Target, a bacterial histidine phosphatase family protein: MKELILVRHAKSSWKDPTLSDHERPLNKRGKRDAPEMGERLARSGYNPDLIVSSSAVRSLDTARTIAGKLGYPRESIVVEQRLFHAGVAELLHVIRGVDDSVDILMLFGHNPGLTDLANHLGPREIFNMPTCAVLHLRFQGDTWSTVGDVPGDEVIYDYPKRAVQ

Starting design, an 88-residue minibinder: HPLSSAARRARQRERWEMTQQLKEELRERLLELFLRKQRRKAEGEAGGEDEENEEEQEEEDEEEEALVEMLEDLEDDFDDEHLAASLQ

The site is mostly loops. Binder helices 1 and 2 flank target W14 and P17, while helices 1 and 3 meet the target's E125–N128 stretch. An acidic binder loop between helices 2 and 3 faces target K11, R29 and K161. All structures and binding outcomes here are computed predictions, not measurements. Each step is compared with the working design, the best so far.

D73N+F78I is predicted to be tolerated, and the working design stays as it is. Binder D73 only grazes target K11, and position 78 hydrogen bonds to target N128 through its backbone, which isoleucine does equally well. Neither side chain appears to contribute much.

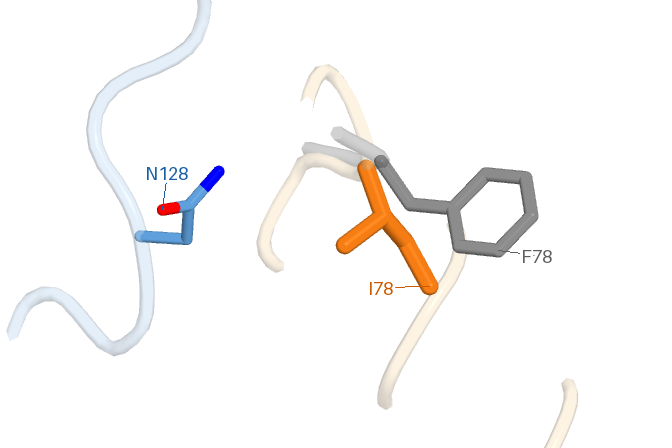
F78I beside target N128, with the old side chain gray, the new one orange and target residues blue. Only one of the repeated predictions is pictured each time, with dashes for its possible hydrogen bonds; the description keeps to bonds found in a majority of the models.

L30Y+D80N is predicted to be harmful and is dropped. In helix 1, Y30 keeps the leucine's contact with target P17 and adds a hydrogen bond to the target K15 backbone. In helix 3, N80 gives up the aspartate's bonds to the backbone of target F127 and N128, and binder L83 leaves F127. These losses may matter, but neither mutation is tested alone.

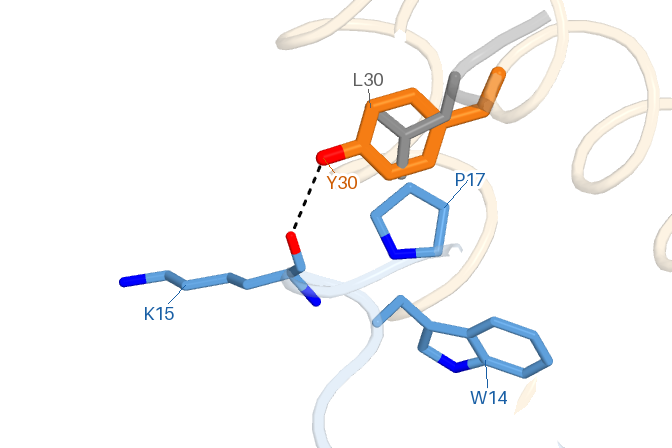
L30Y with target W14, K15 and P17.

For E72M+D76S, the prediction is severely damaging, and the pair is discarded. The model cannot place the binder reliably, so only the old contacts offer clues. Binder E72, in helix 2, hydrogen bonds to target N27, and loop residue D76 forms salt bridges with target K11, R29 and K161. Removing both acids from this basic region may be too much.

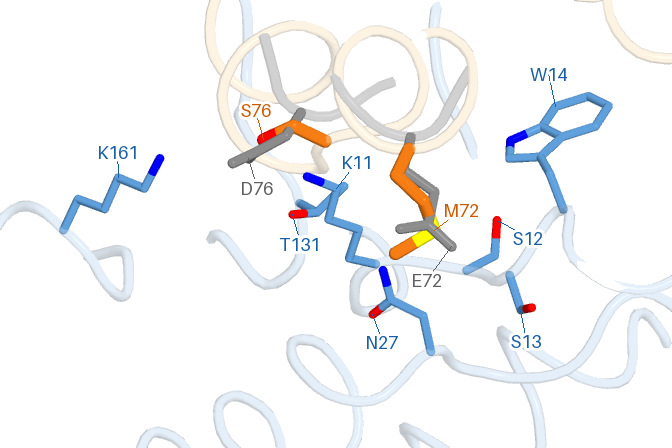
D76S and E72M laid onto the earlier pose, with target K11, N27, T131 and K161.

L71N+E72I is also predicted to be very harmful, with no dependable complex, and is not kept. Asparagine puts a polar group where binder L71 lay against target W14, and isoleucine cannot make the glutamate's bond to target N27. The shared loss of E72 makes it a suspect in both failures.

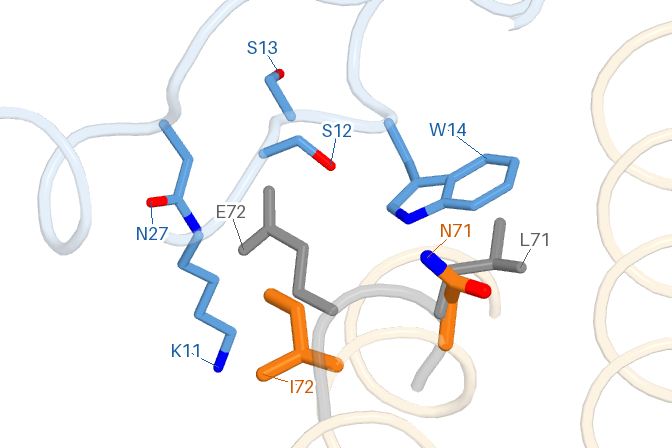
E72I and L71N laid onto the earlier pose, with target K11, W14 and N27.

W16V+D80E is predicted to be damaging and is set aside. Binder W16 reaches from helix 1 across target N111 and P112, whereas the small valine meets only P112. E80 keeps the aspartate's charge but loses its bonds to the target backbone. Either change could be responsible.

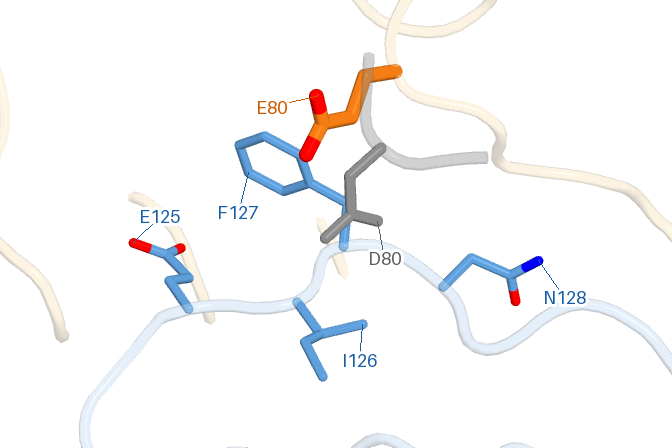
D80E with target E125, I126, F127 and N128.

R8F+R15Y is predicted to be advantageous and becomes the working design. Binder position 8 trades a salt bridge with target E125 for a ring lying along E125, I126 and F127. Position 15, previously without a lasting contact, now rests on target F127 and N128. Together these helix 1 aromatics probably bury the patch better than two flexible arginines.

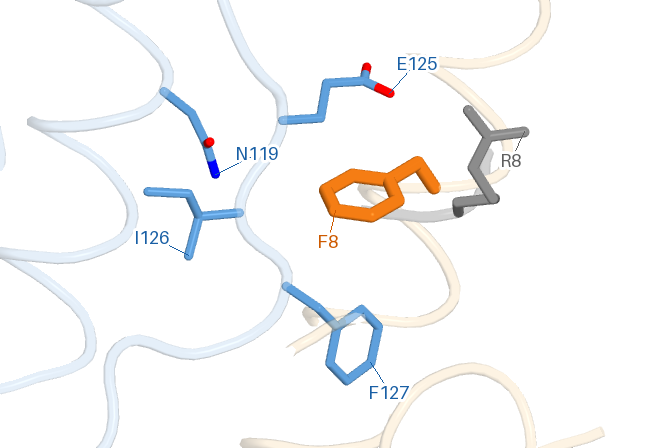
R8F with target N119, E125, I126 and F127.

R27K+D80E is predicted to be harmless, though it is not adopted. Binder K27 leans on target W14 as the arginine did, and binder K23 joins it. E80 again loses the backbone bonds, this time without apparent cost. They seem dispensable in this design, which shifts suspicion for the earlier W16V+D80E result toward W16V.

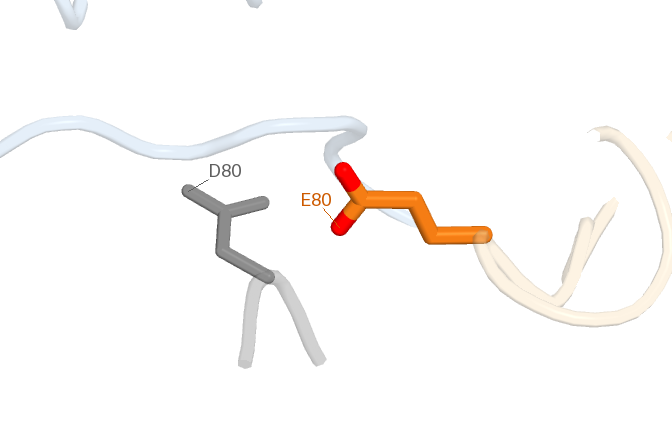
D80E with the old binder laid onto the new pose, and no target residue close enough to draw.

The pair L31I+E75D is predicted to be tolerated, leaving the working design unchanged. In helix 1, I31 only brushes target P17. In the loop, D75 still hydrogen bonds to target S12 and pairs with target R24, and adds a bond to target W14. A shorter acid can apparently do the essential work.

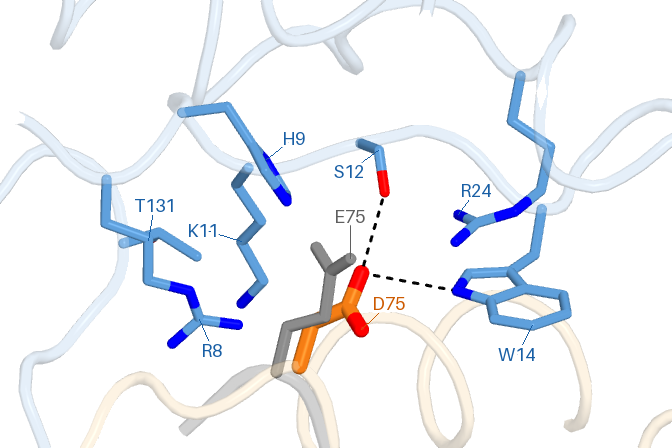
E75D with target S12, W14 and R24 among its neighbours.

F8Y+L31D is predicted to be strongly damaging and is rejected, with no trustworthy placement of the binder. Tyrosine adds a hydroxyl to the ring facing target E125–F127, and aspartate brings a charge against nonpolar target P17. Burying that charge is a plausible cost, but the two effects cannot be separated.

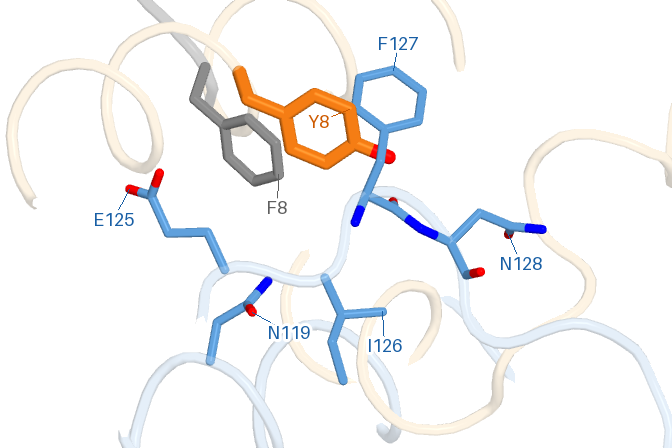
F8Y laid onto the earlier pose, with target E125, I126 and F127.

L71A+D76S is predicted to be helpful and is carried forward. The smaller A71 still touches target W14, and binder K23 now reaches that ring too. D76, by now only skimming the target, gives way to a serine whose backbone bonds to the backbone of target T131. Smaller residues may let this region settle closer. D76S is therefore not harmful in every setting, which points further toward E72M in the earlier failure.

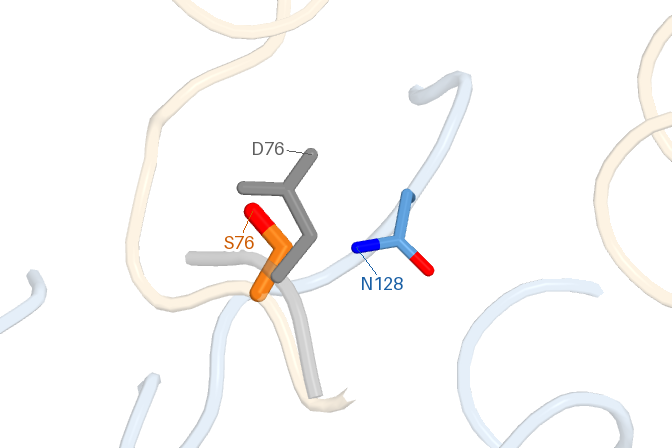
D76S near target N128.

With E75K+D77N, the predicted effect is very harmful, and the pair is dropped. No credible complex emerges. Binder E75 had paired with target R24, and binder D77 with target K11, R29 and K161. Reversing one charge and erasing the other probably destroys the loop's electrostatic match.

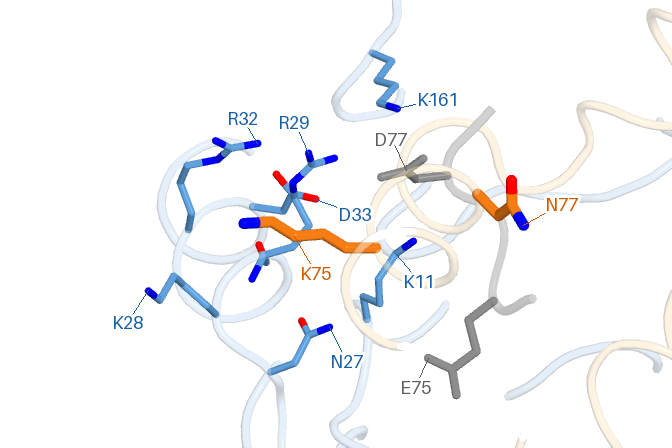
E75K and D77N laid onto the earlier pose, with target K11, R29 and K161.

A71R+S76A is predicted to be highly damaging and is not retained. Binder R71 still meets target W14, but binder K23 loses it, and A76 swaps the backbone bond with target T131 for one with target R8. Binder Y15 and W16 also lose contacts. A bulky cation may unsettle the fit, though the contacts do not fully explain so large a drop.

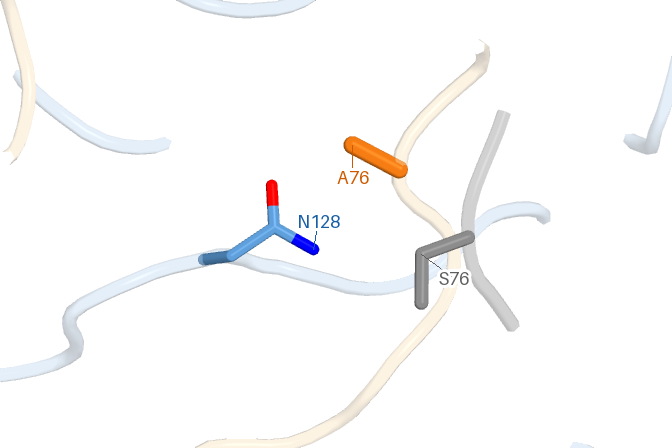
S76A near target N128.

F8H+E72Q is predicted to be harmful, so the working design stands. The smaller, more polar binder H8 hardly reaches target E125 and F127. Binder Q72 keeps its bonds to target K11 and W14 but loses the one to N27 and the contact with S13. Both patches loosen, and either could account for the result.

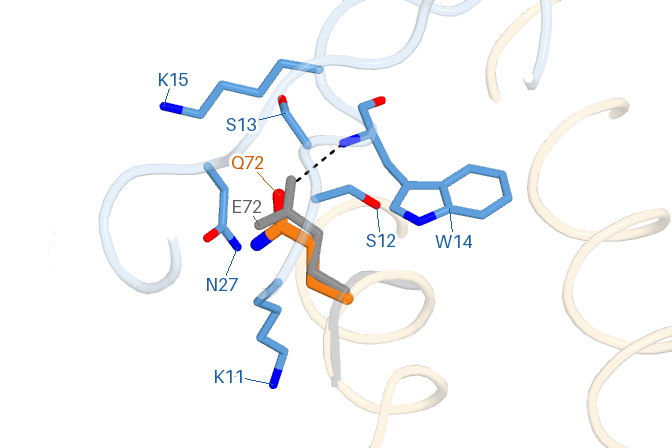
E72Q with target K11, S13, W14 and N27.

W16L+E64W is predicted to be severely damaging and is discarded. In helix 2, W64 gains contact with target K15 and P17, where the glutamate made almost none. Binder L16, like the earlier valine, keeps target P112 but loses N111. That repetition suggests a need for the broad indole, although the bulk of W64 may contribute.

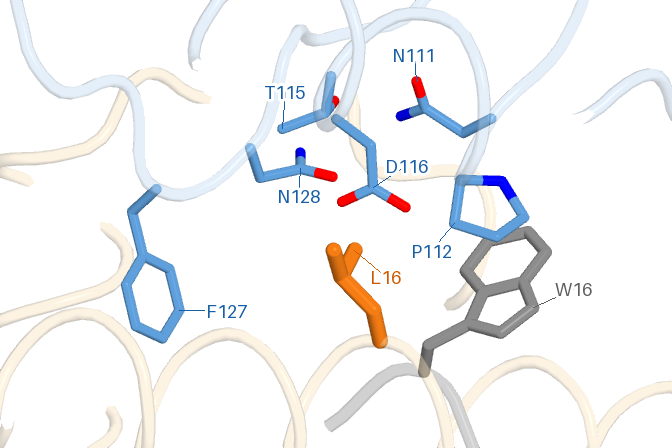
W16L with target N111, P112, T115 and F127.

F78D+A84Q is predicted to be advantageous and is adopted. Binder F78 merely lay against target K161, while D78 forms a salt bridge with it and a hydrogen bond with target Q165. In helix 3, Q84 reaches target F127, which alanine did not. Binder D79 and H82 also gain contact with Q165. Better charge matching and fuller cover of F127 may both help.

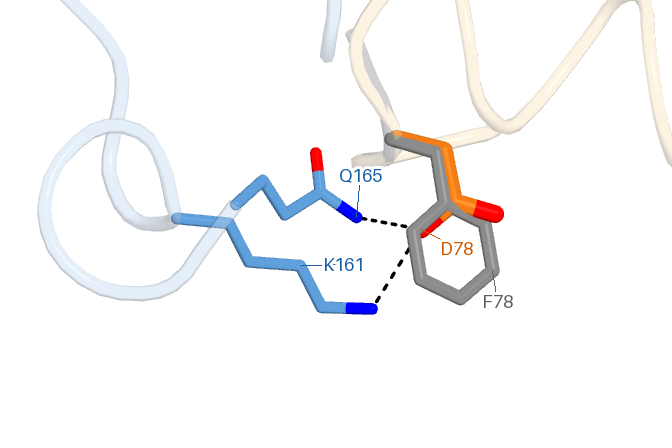
F78D with target K161 and Q165.

This is the best design overall. It carries R8F+R15Y+L71A+D76S+F78D+A84Q, has a confidently modelled interface, and is predicted to bind far better than the start.

Final design: HPLSSAAFRARQREYWEMTQQLKEELRERLLELFLRKQRRKAEGEAGGEDEENEEEQEEEDEEEEALVEMAEDLESDDDDEHLQASLQ

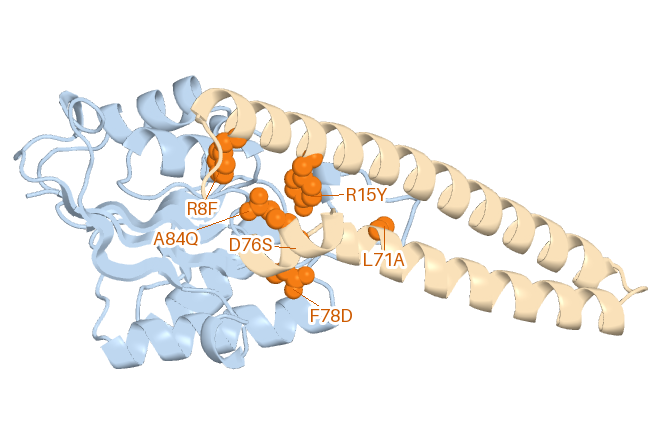
The final complex, with the target pale blue, the binder pale orange and side chains that differ from the start as orange spheres.

The predictions favor a binder that covers two nonpolar patches and places acids between them, although every mutation was assessed in a pair. Around target F127, they favor aromatics at binder positions 8 and 15, supported by Q12, L83 and Q84, with W16 spanning target N111 and P112. Around target W14 and P17, they favor nonpolar residues at binder 30, 31 and 34, and arginine or lysine at 27. Small residues suit the pair at 71 and 76, specifically alanine and serine. For the polar region, they favor glutamate at binder 72 toward target N27, either acid at 75 toward target R24, and aspartates at 77 and 78 toward the target's K11, R29 and K161 cluster.

Changes to avoid, on the same predicted evidence, are shrinking W16, replacing E72, making position 8 more polar, putting charge at 31 or 71, and stripping the acids from 75 and 77.